# Minibinder substitutions against a Lactiplantibacillus plantarum integrase

The target is a tyrosine-type recombinase/integrase from Lactiplantibacillus plantarum.

Target sequence: MGDFLLGYHYYLADVNRLALLIISQSGLRAGECIALKYEDLDFLHKTIRVDESWDSHHSIIKEPKTKNAKRTLPIPPKVMKILEGWIHYHRKVLFQNGISNPNHFLLYK

Starting binder sequence: SPPSKAENKATIAEAIAITKELAKDDPELVETFTKNAKKAVDDPEKMKMYRLLLIELKKMKAERDAQ

All structures and binding effects described here are inferred by computation, not measured.

## Variant 1

What does F33Y, in the binder's second helix, do?

Result: It is predicted to impair binding. F33 rests against target S24, whereas the tyrosine variant cannot be placed reliably on the target. The site may lack room for a hydroxyl on the ring's tip. The starting design remains the running best.

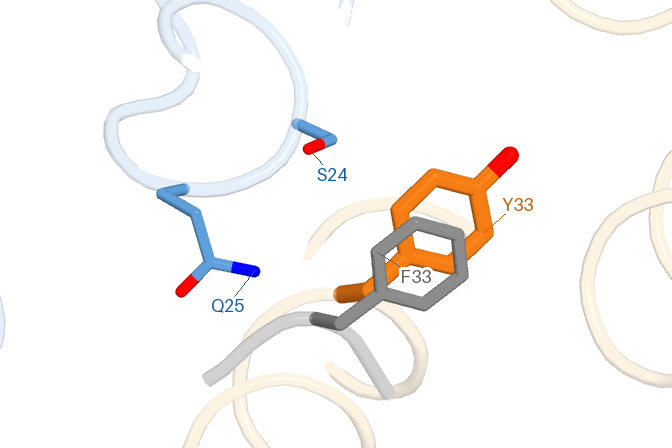
F33Y near target S24 and Q25, with the old side chain gray, the new one orange and target residues blue. Only one of the repeated predictions is pictured each time, with dashes for its possible hydrogen bonds; the text counts only contacts that most of the models share.

## Variant 2

How does K5S, in the first helix, fare?

Result: Predicted binding is essentially unchanged. Neither lysine nor serine makes lasting contact with the target, which probably explains the indifference. K5 stays.

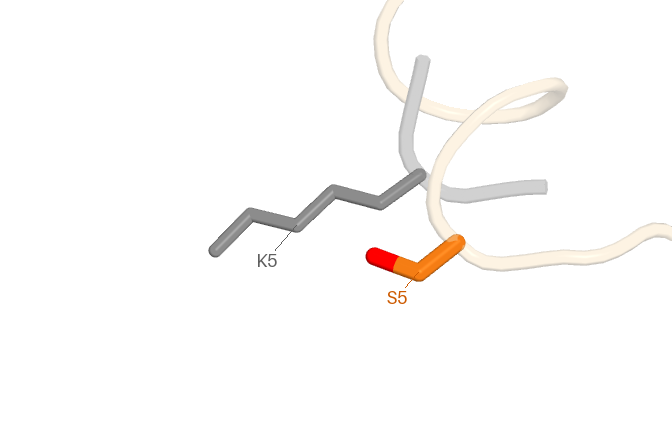
K5S, with no target residue close enough to be drawn.

## Variant 3

What follows from L53I in the third helix?

Result: The predicted gain is large. Both isomers lie against target L20, a natural partner for a hydrocarbon side chain, and binder E45 gains a salt bridge to target R29. Isoleucine may seat the helix better, but the contacts do not explain so large an effect. This becomes the running best.

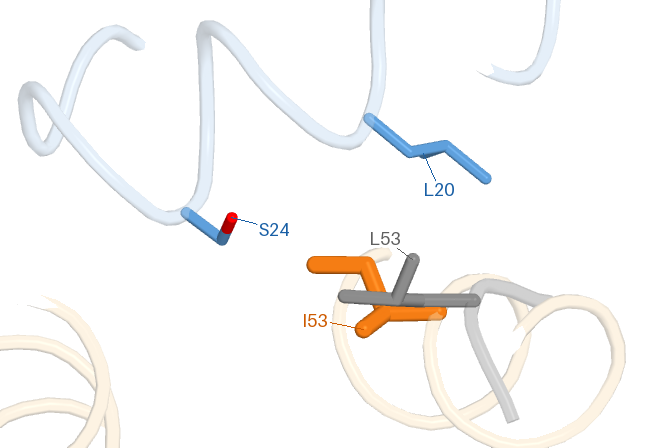
L53I beside target L20 and S24.

## Variant 4

How does D26Y+E56T+E63L compare with the running best?

Result: It is predicted to destabilize the complex. In the binder's loop, Y26 still touches target K78 but lacks aspartate's salt bridge to it. In the third helix, E56 and E63 both give up salt bridges to target R17. T56 only grazes target Y10 and L20, and L63 just brushes Y10.

Binder I53 gains contact with target S24, but the lost charge pairs plausibly outweigh this. No single substitution can be blamed, and none is kept.

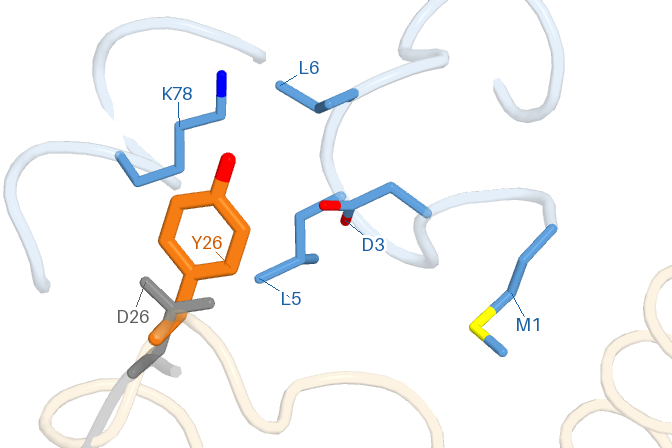
D26Y with target M1, D3, L5, L6 and K78.

## Variant 5

What is the effect of T19F in the first helix?

Result: It is predicted to improve binding. Threonine has no persistent target contact, while phenylalanine reaches target F4, probably burying nonpolar surface on both partners. The binder also shifts: its M60 meets target R17, and its E45 loses the salt bridge to target R29. F19 joins the running best.

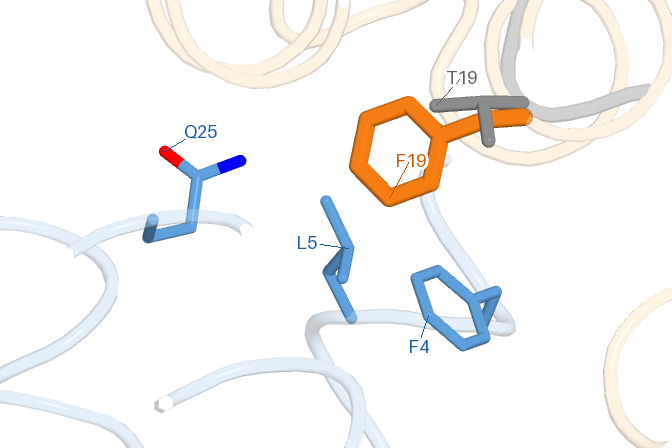
T19F near target F4, L5 and Q25, with the old binder laid onto the new pose.

## Variant 6

What happens with L57Y in the third helix?

Result: A large loss is predicted. L57 sits against target L20, and with tyrosine no dependable binding arrangement emerges. A larger, polar-tipped ring may fit this nonpolar contact poorly. L57 is retained.

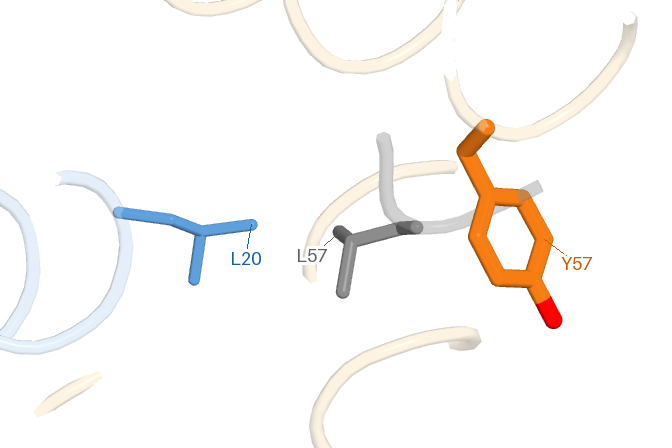
L57Y beside target L20, with the variant laid onto the earlier design's pose.

## Variant 7

What does T32N+K46D+E56L do?

Result: The combination is predicted to stabilize the complex. In the second helix, N32 keeps threonine's contact with target Q25 and adds a hydrogen bond. In the third, D46 forms a salt bridge to target R29, replacing a lysine that shared the arginine's charge and had no regular partner. L56 gives up glutamate's salt bridge to target R17, keeps contact with target L20 and adds N16.

Elsewhere, binder D43 also pairs with target R29, and binder F19 reaches target L20. Each substitution makes chemical sense, though their shares cannot be separated here. All three enter the running best.

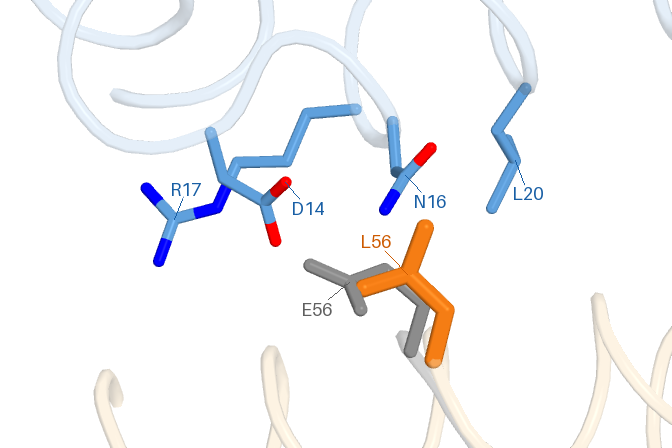
E56L among target D14, N16, R17 and L20.

## Variant 8

How does L29N+M49I+L57T fare?

Result: It is predicted to impair binding severely. In the running best, L29 touches target Q25 and P76 and has a backbone hydrogen bond to Q25. Binder M49 spans target I23, R29 and A30, and binder L57 meets target L20.

The variant has no trustworthy modelled placement. Two leucines turn polar and the methionine loses reach, so weaker nonpolar packing is a likely cause, but the culprit is unknown. All three are discarded.

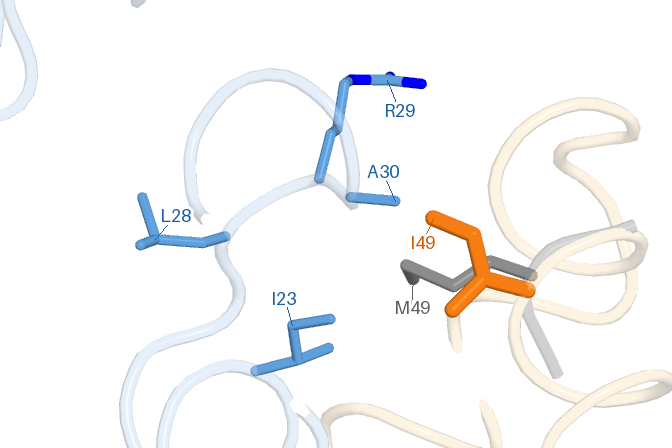
M49I near target I23, L28, R29 and A30, with the variant laid onto the earlier design's pose.

## Variant 9

What comes of A23F+F33T+M60W?

Result: No clear change in binding is predicted. In the first helix, F23 exchanges alanine's contact with target M1 for F4 and L5. T33 stays against target S24 and hydrogen-bonds to target Q25. In the third helix, W60 keeps methionine's contacts with target F4 and R17 and adds L20, while binder L29 gains target V79.

The extra contacts bring no net benefit, perhaps because removing the ring at position 33 offsets them. The running best stands.

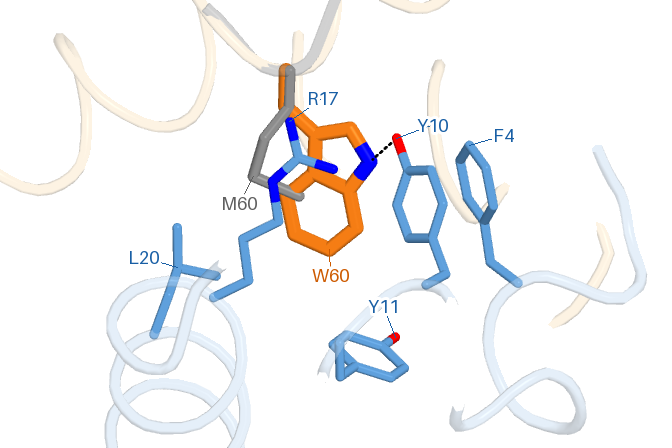
M60W with target F4, Y10, Y11, R17 and L20.

## Variant 10

What does E28H+L29I+F33I, all in the second helix, do?

Result: It is predicted to destabilize the complex greatly. The original residues line target P76 (binder E28), Q25 and P76 (binder L29), and S24 (binder F33). With the replacements, the binder's position becomes uncertain. Isoleucine preserves nonpolar character at two sites, so shape may matter, although the histidine could equally be responsible. None is carried forward.

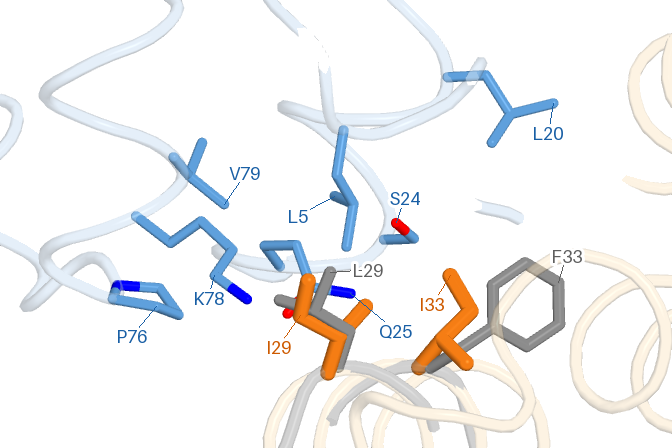
L29I and F33I near target L5, L20, S24, Q25, P76, K78 and V79, with the variant laid onto the earlier design's pose.

## Variant 11

How does A23V+N36E+E45Q compare?

Result: This is a predicted loss. V23 touches target F4 in place of M1, and Q45 drops glutamate's faint contact with target R29. In the second helix, E36 still lies against target G27 but loses asparagine's hydrogen bond to the backbone of target S24.

Glutamate cannot donate to a backbone carbonyl as an amide can, making N36E a plausible but unproven cause. The running best is unchanged.

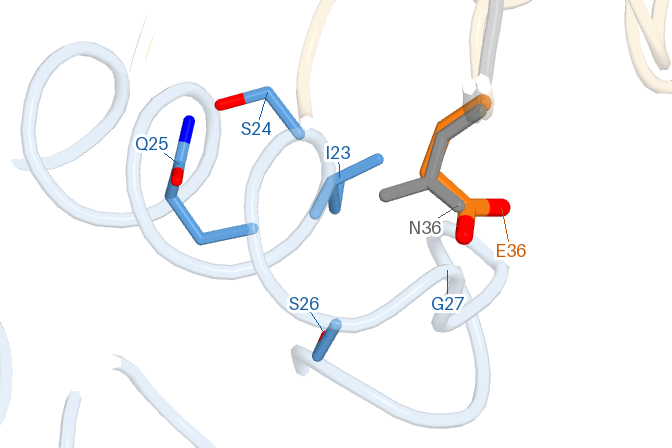
N36E beside target I23, S24, Q25, S26 and G27.

## Variant 12

What is the effect of F19W+D46Y+L56K?

Result: The complex is predicted to be about as stable as before. W19 trades target F4 and L20 for L21. Y46 replaces the salt bridge to target R29 with packing against R29 and G27, plus a hydrogen bond to the G27 backbone. K56 leaves target N16, keeps L20 and pairs with the acidic target D14.

Binder E45 regains its salt bridge to target R29 and binder N36 settles against target S24, while binder M60 loses target F4. These exchanges appear to balance, and the variant is not adopted.

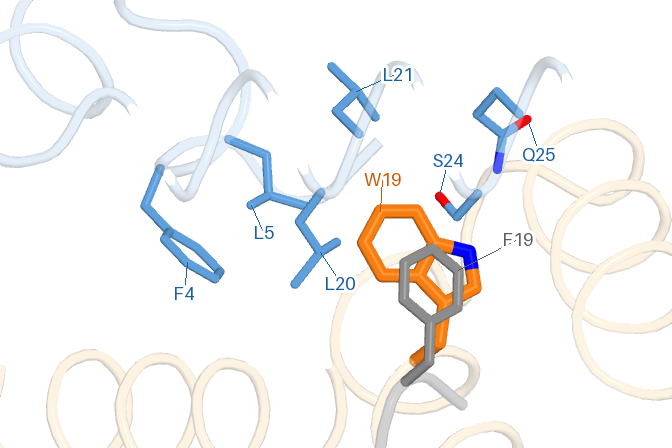
F19W among target F4, L5, L20, L21, S24 and Q25.

## Variant 13

What does E28N do alone?

Result: It is predicted to impair binding sharply. E28 leans on target P76, a contact the shorter asparagine does not maintain, and binder N32 loses its packing against target Q25. Glutamate has no salt bridge here, so its reach may be what counts, though charge is not ruled out. E28 stays.

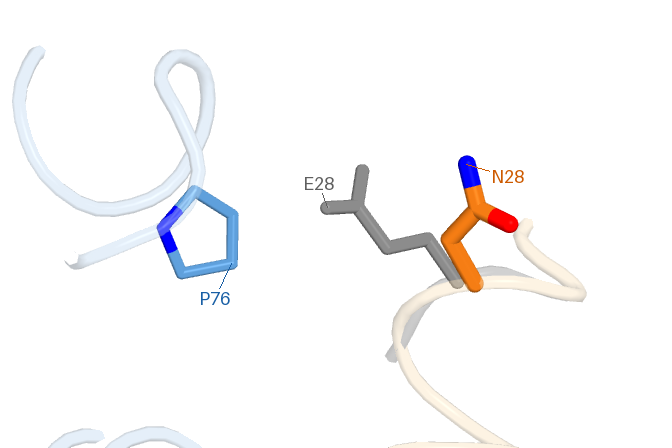
E28N beside target P76.

## Variant 14

What follows from N32R?

Result: The predicted loss is large. N32 fits against target Q25 and hydrogen-bonds to it, whereas the arginine variant finds no convincing bound position. Threonine and asparagine are both accommodated here, suggesting that the site suits a small polar residue better than a long, charged one. N32 is kept.

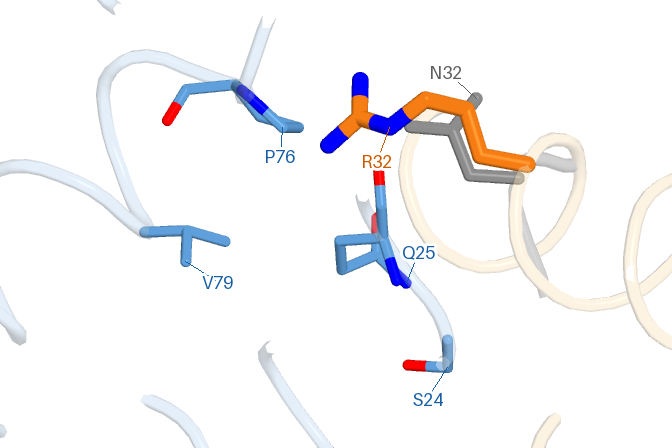
N32R near target S24, Q25, P76 and V79, with the variant laid onto the earlier design's pose.

## Variant 15

How does N32L+N36Q+E45D fare?

Result: It is predicted to destabilize the complex severely, leaving the binding geometry unresolved. Leucine cannot reproduce N32's side-chain hydrogen bond to target Q25. Glutamine retains N36's amide but may overshoot the backbone of target S24. Binder E45 only skims target R29, so the two asparagine replacements are the likelier causes, though neither is isolated. The variant is dropped.

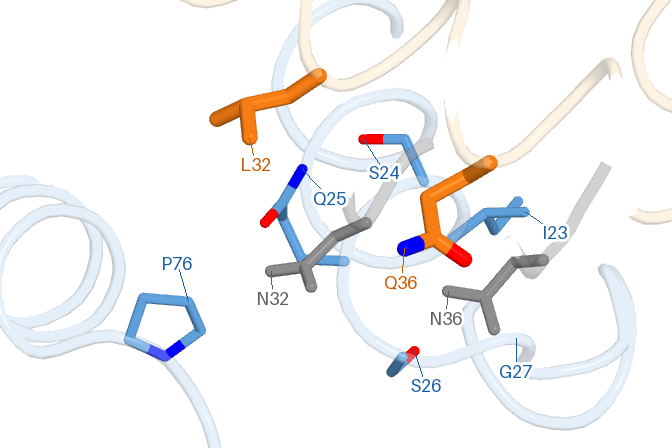
N36Q and N32L with target I23, S24, Q25, S26, G27 and P76.

## Variant 16

What happens with A23M?

Result: Predicted binding stays about level. Methionine touches target L5 where alanine touches target M1, apparently exchanging one nonpolar contact for another of similar value. A23 remains.

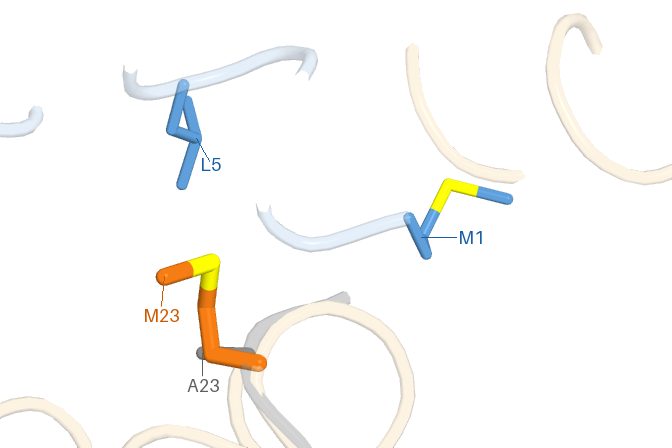
A23M near target M1 and L5.

## Variant 17

What does L56N do?

Result: It is predicted to impair binding. Leucine nestles against target N16 and L20, while asparagine makes only glancing contact with these and with target D14 and R17. Binder F19 also loses target L20, and binder M49 loses target R29.

Leucine, glutamate and lysine all reach target L20, whereas threonine and asparagine hardly do, suggesting that this position needs enough hydrocarbon length. L56 is retained.

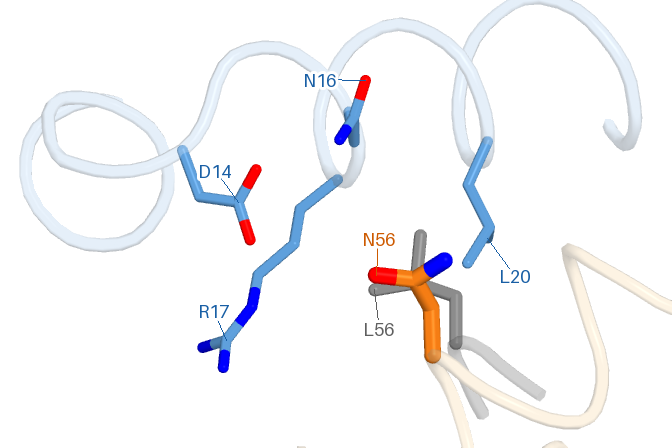
L56N among target D14, N16, R17 and L20.

## Variant 18

How does I53M compare with the running best?

Result: Neither a gain nor a loss is predicted. Methionine keeps the contact with target L20 and extends to target I23. Since an unbranched side chain does about as well, isoleucine's particular branching seems not to be essential. I53 stays.

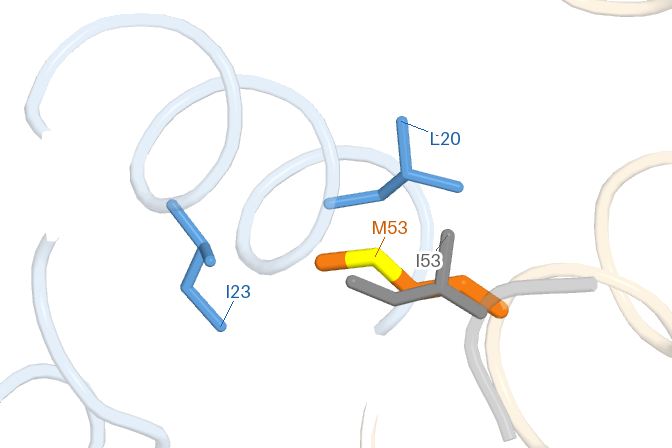
I53M beside target L20 and I23.

## The final design

The best design overall is variant 7, which carries T19F+T32N+K46D+L53I+E56L. Its interface is confidently modelled, and it represents a large predicted gain over the start.

Final binder sequence: SPPSKAENKATIAEAIAIFKELAKDDPELVENFTKNAKKAVDDPEDMKMYRLILILLKKMKAERDAQ

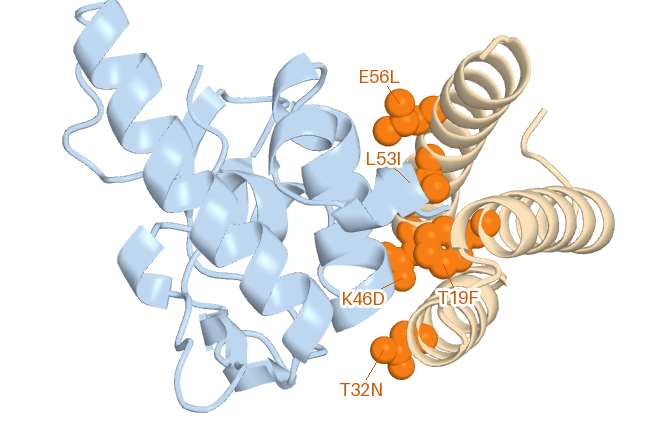
The final complex, with the target pale blue, the binder pale orange and side chains that differ from the start as orange spheres.

## What this target wants from a binder

The predictions favor nonpolar cover for target L20 and F4, supplied by binder F19, I53, L56, L57 and M60, with M49 reaching target I23 and A30. Position 19 benefits from an aromatic ring, and position 53 does well with isoleucine or methionine. Tyrosine at 57 and short polar residues at 56 are best avoided. Extra bulk at 23 offers no predicted advantage.

Along target S24, Q25 and P76, the predictions favor keeping the binder's second helix as it is: E28 for reach, L29 and F33 for packing, and the compact amides N32 and N36 for hydrogen bonds. N28, R32 and Y33 each impair predicted binding alone. The evidence on positions 29, 36 and 49 comes only from combined substitutions.

Finally, the favored design sets acidic residues opposite the target's basic ones: binder D26 at target K78, D43 and D46 at target R29, and E63 at target R17. Individual salt bridges appear exchangeable for other contacts, but removing several together is a predicted risk.